The target is a NUDIX domain-containing protein.

Target sequence: MKIRTAARVVLLNAAGEVFLLHARDLHDDSRRWWLTCGGGAEMGETPQQTAARELAEETGLVCEPAELLGPLATRRAVIEFTERTLHQDEVFFGLVSEDEFDLADAVWTEVEKRSIVGGRWWSQDELRRTTATVYPSRLTELMDLVRSGTAPAVPLVLD

Starting minibinder: SYLDSLSPERRAEFERGQRAIAGVLERNPEAKMFGAKTHERLVAQFAAPGRTPAQNARTVRQYKRLLRTIRKMVSDPEDRRIIDRQIAVASQ

Predicted starting complex, target first:
Amino acid sequence: MKIRTAARVVLLNAAGEVFLLHARDLHDDSRRWWLTCGGGAEMGETPQQTAARELAEETGLVCEPAELLGPLATRRAVIEFTERTLHQDEVFFGLVSEDEFDLADAVWTEVEKRSIVGGRWWSQDELRRTTATVYPSRLTELMDLVRSGTAPAVPLVLD
Amino acid sequence: SYLDSLSPERRAEFERGQRAIAGVLERNPEAKMFGAKTHERLVAQFAAPGRTPAQNARTVRQYKRLLRTIRKMVSDPEDRRIIDRQIAVASQ
Repeated sequence: MKIRTAARVVLLNAAGEVFLLHARDLHDDSRRWWLTCGGGAEMGETPQQTAARELAEETGLVCEPAELLGPLATRRAVIEFTERTLHQDEVFFGLVSEDEFDLADAVWTEVEKRSIVGGRWWSQDELRRTTATVYPSRLTELMDLVRSGTAPAVPLVLD
Repeated sequence: SYLDSLSPERRAEFERGQRAIAGVLERNPEAKMFGAKTHERLVAQFAAPGRTPAQNARTVRQYKRLLRTIRKMVSDPEDRRIIDRQIAVASQ
């Protein structure tokens, strides 16, 4: 069993909304979920470098790793696809950006083109009302931390 | 395209700088790992037709941010000067 190391970004706009990607299971289109930007570490990266790189690749928004707030939280994710189960250790960072970006500015890999069906901004009210599957748990708490500009002394442990 | 909006002399200077940055990335593994894919995307966007002035301005801002970020991953003084020169060219 392989355990992937990953880093994620709770990205807020000026209105305090969070940007989430919409993903689907490649073998079962009825299985969909929303998740923060991010992905697996490359050899030799710090978690901040992973988060910043993935953010730039997935959204076109470039930030310096040092601009990321965090770590905010950690999560051991068990993601069950029809074909396989993925185990990954995730570290969450935050960023507030007043720069506009357009997903047309992103260059997604062939896998991402097939598994990522879109992305959009979510308000906290929408998150509280939704029946959609959204990762991570306690996302509105992470959004509050990012808006405050204060990382917790001890990262939250999610799930 | 953004490149078409530049004078021929400014375009040639900008494109030379793009190639010089590609060389910096090849010489510096940490910078390459972090920024090579994003650099390729931004270079393609500068050449892309049909982009608005606002889209081009965003691409320039993101390019300069990328350059500042990879600069911190590069210790060689000449490579740092190459990066600084391209930041200046992009700021014109």

Every complex described here was modeled, and every binding outcome was predicted from those models rather than measured.

## Mutant 1: R51K

The starting design was the first baseline, and its loop residue R51 formed a salt bridge with target D105. R51K, when placed in it, seemed unfavorable to predicted binding. Lysine kept the bridge, while binder T69 lost its packing against target E64. The local contacts did not explain the decline, and arginine stayed.

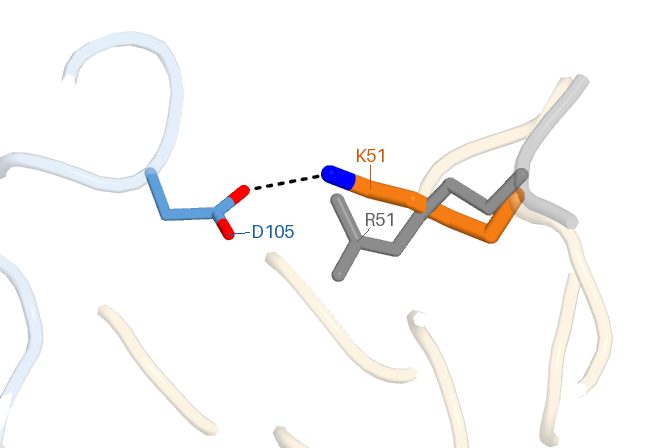
R51K beside target D105, with the old side chain in gray, the new one in orange and the target in blue. In every panel, a dashed line is a polar contact in that particular model; only those that persist from model to model count as bonds in the text.

## Mutant 2: R41D

R41D reversed a charge on binder helix 2, where arginine lay against target G60, D105 and V107 and hydrogen-bonded to the D105 backbone. The predicted verdict was strongly destabilizing for binding. The mutant could not be placed reliably on the target and was dropped. A carboxylate was probably unwelcome so near an acidic surface.

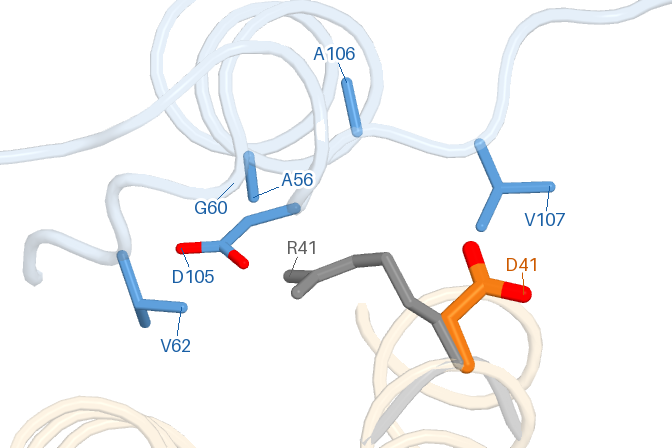
R41D laid onto the earlier design's pose, near target G60, D105 and V107.

## Mutant 3: T38L

Binder T38, on helix 2, only grazed target A56, E57 and V62. Introduced here, T38L was a neutral change for predicted binding. Leucine settled against target A56 and E57, and binder M33 traded target E42 for G44. The closer packing brought no evident benefit, so threonine was retained.

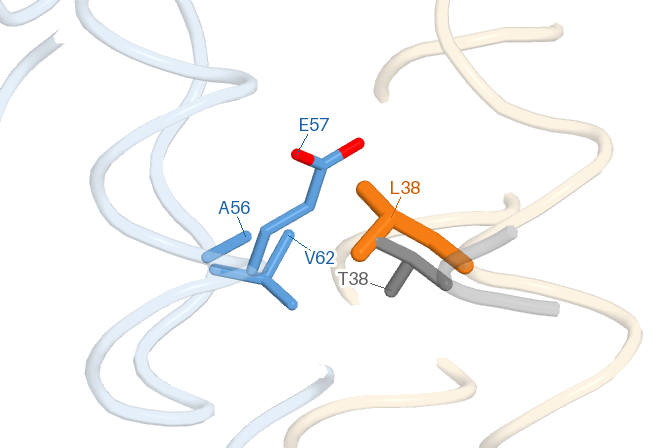
T38L with target A56, E57 and V62.

## Mutant 4: M33A/R41P

Both substitutions fell on binder helix 2, where M33 rested on target E42 and E45, and R41 on target G60, D105 and V107. In the baseline, M33A/R41P appeared highly unfavorable to modeled binding. No dependable pose emerged, and neither change was kept. Proline may have disrupted the helix, but its effect could not be separated from the loss of methionine.

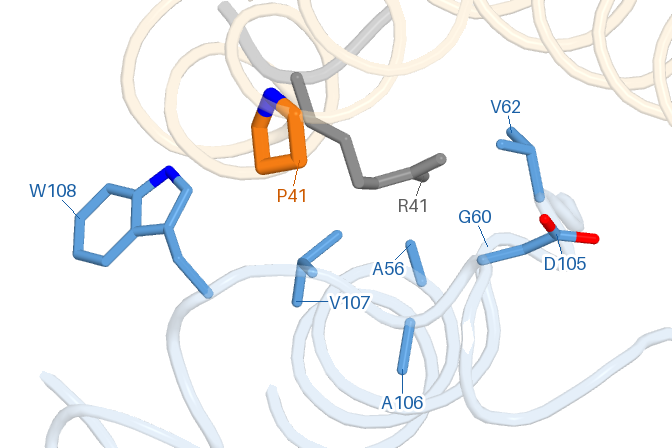
R41P near target G60, D105, V107 and W108.

## Mutant 5: Q62S

Q62S shortened a side chain on binder helix 3 that contacted target L61 and V62 and hydrogen-bonded to the V62 backbone. The change was computed to destabilize binding. Serine still touched V62 but lost L61 and the hydrogen bond, presumably for lack of reach. Glutamine remained.

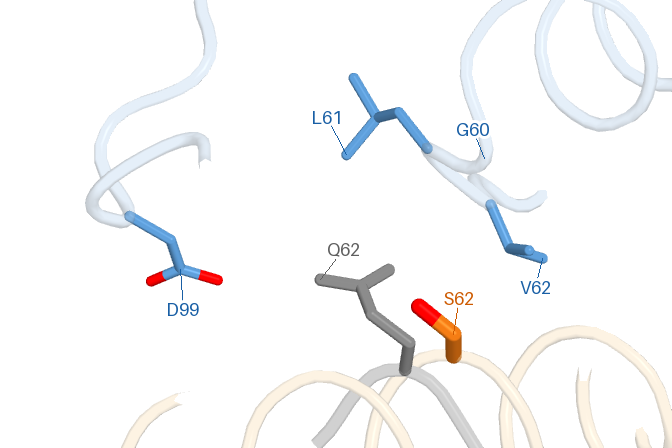
Q62S with target G60, L61, V62 and D99.

## Mutant 6: T69V

Further along binder helix 3, T69 leaned on target E64. In this binder, T69V was a large improvement for predicted binding and became the baseline. Valine kept the E64 contact. Elsewhere, binder K37 gained packing against target E57, and binder R65 lost its hydrogen bond to the target V62 backbone.

Valine has nearly the shape of threonine, with a methyl in place of the hydroxyl. It may have covered the aliphatic part of the glutamate without the cost of stripping water from a polar group, although the contacts hardly accounted for so large a gain.

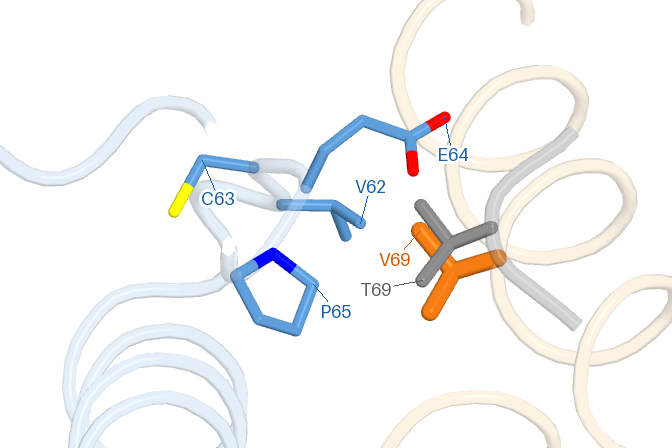
T69V with target V62, C63, E64 and P65.

## Mutant 7: Q62N

Binder Q62 now touched target L61 and hydrogen-bonded to target D99 and the V62 backbone. Placed in this baseline, Q62N looked very unfavorable to predicted binding and was discarded. Asparagine packed against V62 and bonded to the target backbone at G60 and V62, but gave up L61 and D99. An amide alone was apparently insufficient without glutamine's extra methylene.

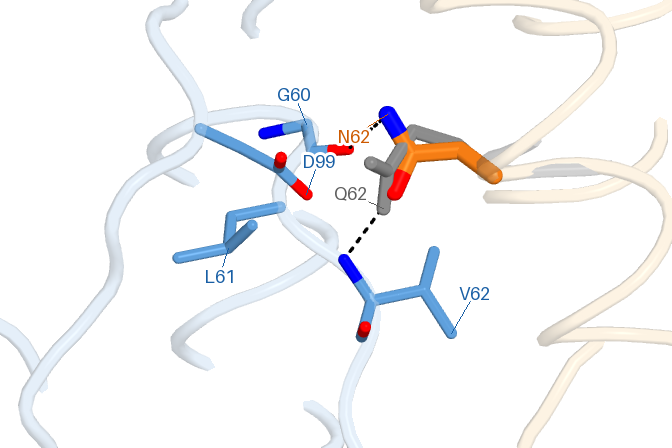
Q62N beside target G60, L61, V62 and D99.

## Mutant 8: L42M/A54R

L42M/A54R altered positions on binder helices 2 and 3 that had no persistent contact with the target. The computed verdict was stabilizing for binding, and both substitutions joined T69V in the baseline. M42 brushed target G60 and V62, R54 brushed target E100, and binder Q55 gained a hydrogen bond to target D102. A flexible methionine or added positive charge near the acidic loop could have helped, but neither was tested alone.

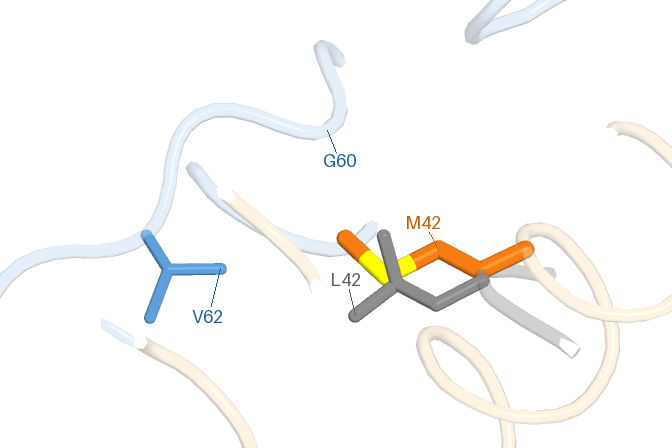
L42M near target G60 and V62.

## Mutant 9: R58F

R58, on binder helix 3, lay against target E100 and F101, hydrogen-bonded to the E100 backbone and formed a salt bridge with target D105. Once introduced, R58F improved predicted binding and was carried forward. The ring spread across target G60, L61, D99, E100 and F101. Arginine's polar contacts disappeared, as did a hydrogen bond from binder Q45 to the target D105 backbone. Broad packing across these two target loops probably outweighed those losses, since exposed polar contacts must compete with water.

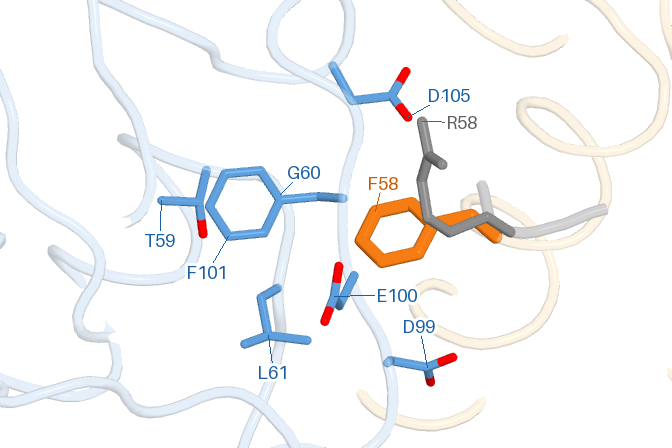
R58F among target G60, L61, D99, E100, F101 and D105.

## Mutant 10: R41Y/R65Q

By now binder R41 only skimmed target E57, V107, W108 and T109, while binder R65, on helix 3, rested on target V62. Added to the baseline, R41Y/R65Q seemed inconsequential for modeled binding and was not adopted. Tyrosine packed against V107, and glutamine kept the V62 contact. Neither positive charge appeared essential here, though opposing effects could have canceled.

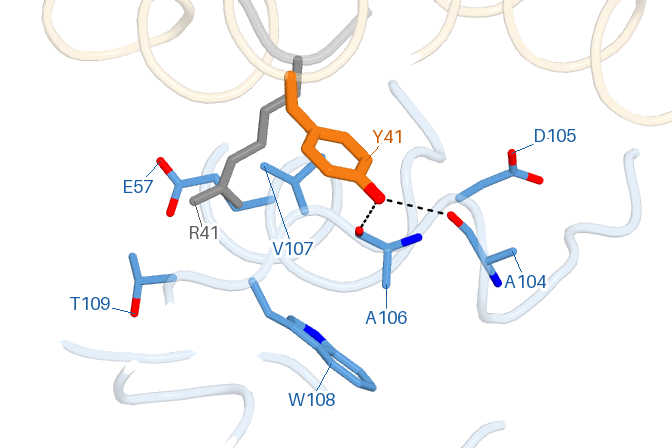
R41Y with target E57, V107, W108 and T109.

## Mutant 11: M33R/Q62R

M33R/Q62R replaced the binder methionine lying on target E42 and E45 and the glutamine engaging target L61, V62 and D99. The pair was predicted to destabilize binding and was set aside. Binder R33 contacted target E42, G44 and E45 without forming a salt bridge. Binder R62 turned to target F101 and the E100 backbone, and binder F58 lost target G60, L61 and D99. R62 may have crowded the ring, but R33 could also have contributed.

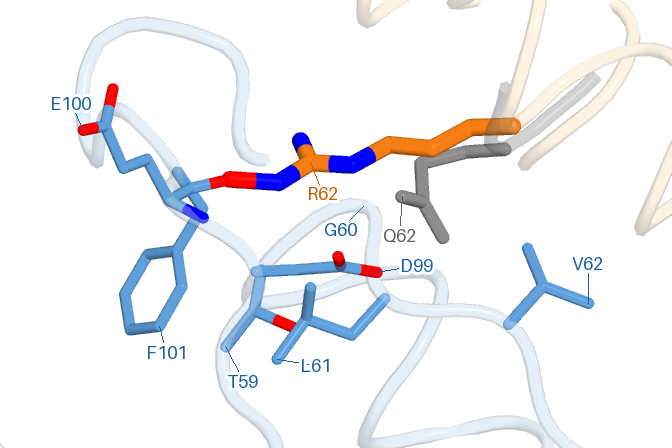
Q62R among target L61, V62, D99, E100 and F101.

## Mutant 12: V69A

Binder V69 sat against target E64. Introduced into the baseline, V69A was a setback for predicted binding, so valine stayed. Alanine scarcely reached the glutamate. Taken with the threonine comparison, this suggested that the position needed both nonpolar character and enough bulk to meet the target.

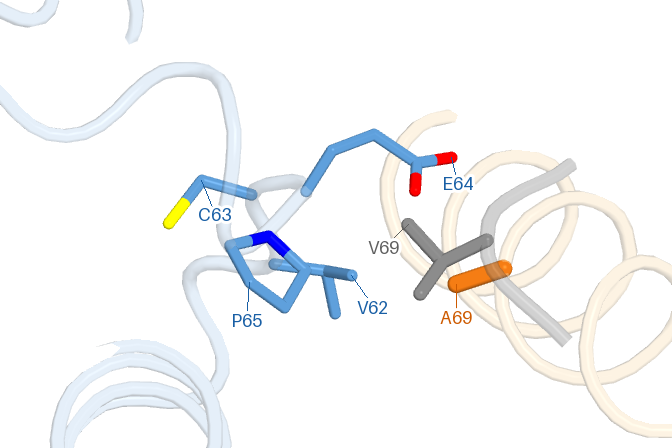
V69A beside target V62, C63, E64 and P65.

## Mutant 13: Q55R

On binder helix 3, Q55 now made only glancing contact with target D102, A104 and D105. In this setting, Q55R appeared to make little difference to predicted binding and was left out. Arginine packed against D102 and formed a salt bridge with D105. That bridge may have added little because binder R51 already paired with the same aspartate.

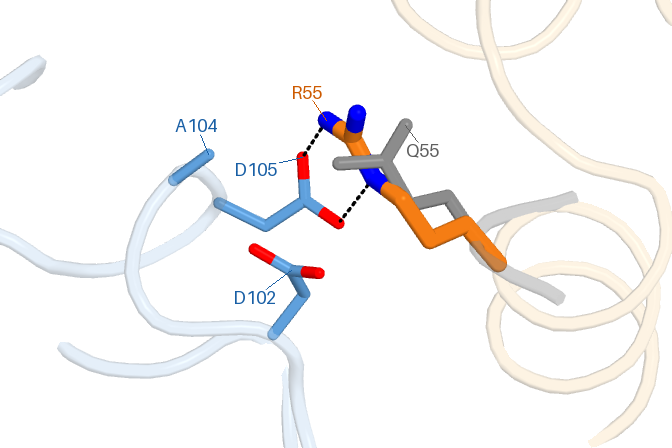
Q55R with target D102, A104 and D105.

## Mutant 14: F34Y

F34Y added a hydroxyl to a ring on binder helix 2 that rested on A52 and R53 of a target helix. The modeled verdict was destabilizing for binding, and phenylalanine was kept. Tyrosine contacted target Q49 and R53 but left A52. Binder E30 lost its hydrogen bond to target Q49, although binder R41 gained one to the target V107 backbone. The hydroxyl probably nudged the ring off its small nonpolar seat.

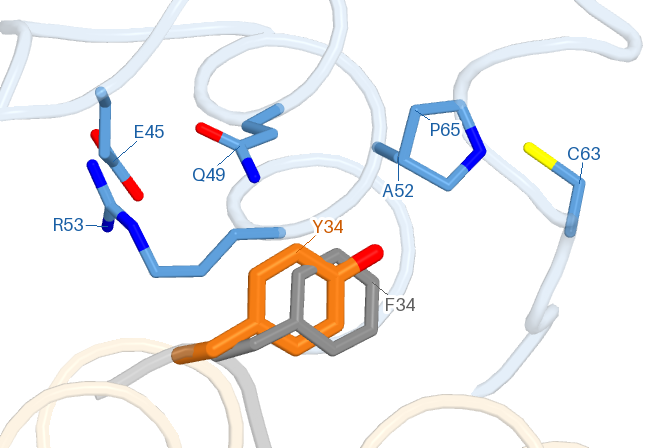
F34Y against target Q49, A52, R53 and P65.

## Mutant 15: M33W/Q62L

Binder M33 still lay on target E42 and E45, and binder Q62 still engaged target L61, V62 and D99. Introduced together, M33W/Q62L were a severe setback for predicted binding. The mutant had no trustworthy pose and was dropped. Leucine could not supply glutamine's hydrogen bonds, and tryptophan may have been too bulky, but their separate effects remained unknown.

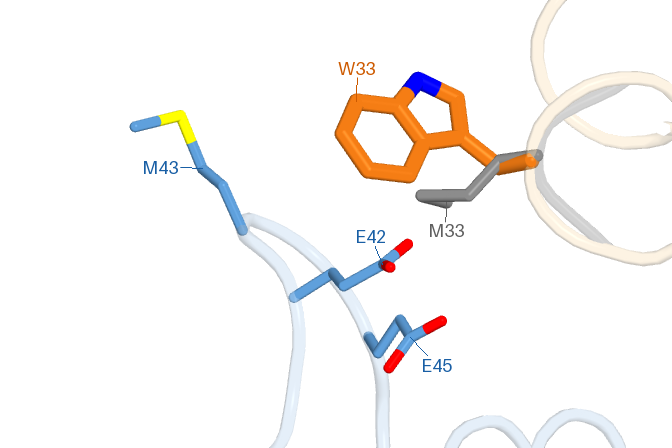
M33W near target E42, M43 and E45.

## Mutant 16: Q62I

Q62I removed the binder amide that bonded to target D99 and the V62 backbone, next to target L61. Placed in the baseline, it seemed strongly unfavorable to computed binding and was rejected. Isoleucine touched only V62. Binder Q45 gained target W108, but binder M33, R51 and F58 lost contacts with target E42, D105 and G60, respectively. Without the polar anchor, the binder may have shifted across the site.

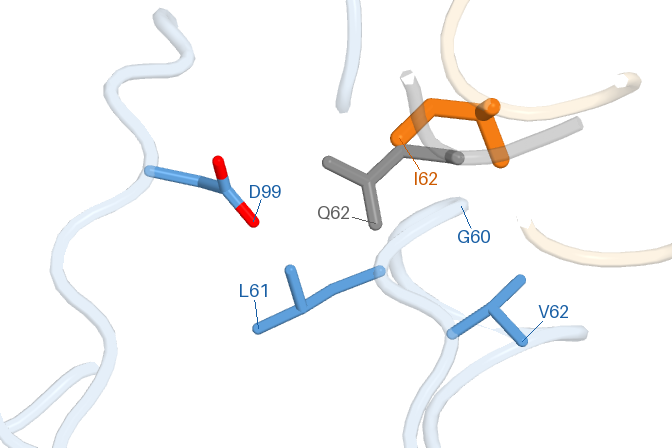
Q62I with target G60, L61, V62 and D99.

## Mutant 17: F34D

F34D put a short, charged side chain where the binder's ring had covered target A52 and R53. The prediction was a sharp destabilization of binding, and the baseline stood. With no reliable pose, there was no evidence of a salt bridge to R53. As with tyrosine, polarity seemed poorly suited to this patch, and here the ring was gone as well.

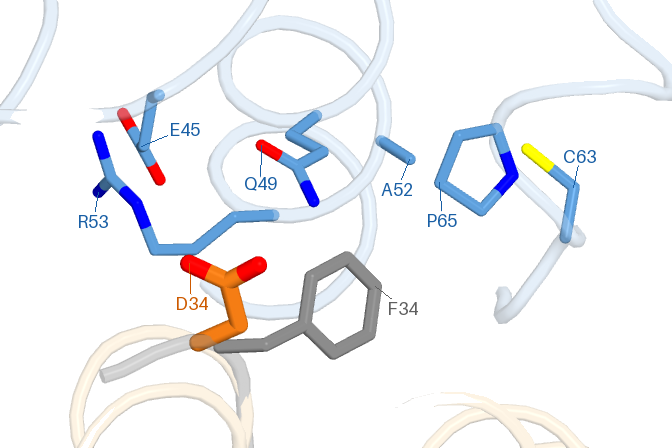
F34D laid onto the earlier design's pose, near target Q49, A52 and R53.

## Mutant 18: Q62F

Q62F placed a ring where the binder's glutamine met target L61 and hydrogen-bonded to target V62 and D99. In this binder, it was a major setback for predicted binding and was not kept. Phenylalanine packed against the same residues without the hydrogen bonds, and binder F58 lost target D99. Filling the space apparently could not replace the polar contacts.

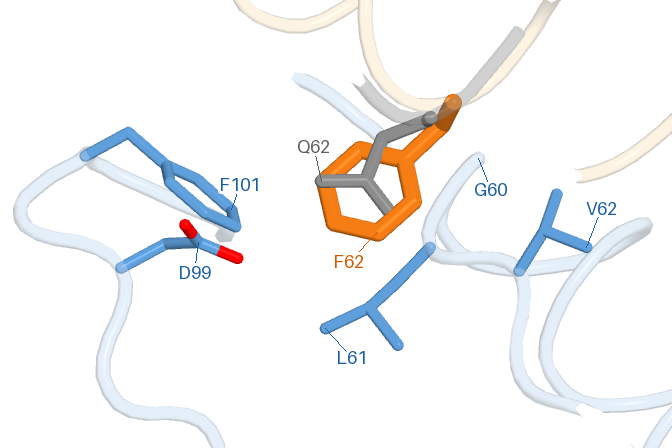
Q62F among target L61, V62, D99 and F101.

## The final design and the target's preferences

The best design carried L42M/A54R/R58F/T69V. It had a confidently modeled interface and was predicted to bind far better than the start.

Final sequence: SYLDSLSPERRAEFERGQRAIAGVLERNPEAKMFGAKTHERMVAQFAAPGRTPRQNAFTVRQYKRLLRVIRKMVSDPEDRRIIDRQIAVASQ

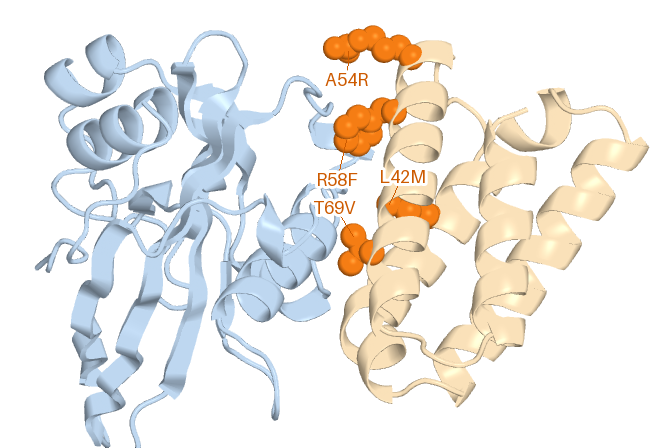
The whole final complex, with the target in pale blue, the binder in pale orange and the L42M/A54R/R58F/T69V side chains as orange spheres.

Binder helices 2 and 3 carried the interface. Although the site was acidic, the predictions favored nonpolar side chains at key binder positions: F34 on target A52 and R53, F58 across the target loops around L61 and F101, and V69 against target E64. They also favored glutamine at binder position 62, which touched target L61 while hydrogen-bonding to target D99 and the V62 backbone. Every mutant that replaced it fared worse. Binder M42 and R54 were favored as a pair.

Around these positions, binder K37, R51, R61 and K72 formed modeled salt bridges with target E57, D105, D99 and E64, respectively, with arginine preferred to lysine at 51. Extra contacts at binder positions 38 and 55 brought no predicted gain. The predictions argued against giving the binder an aspartate at 41, a polar group at 34, a threonine or alanine at 69, or a shorter or purely hydrophobic side chain at 62.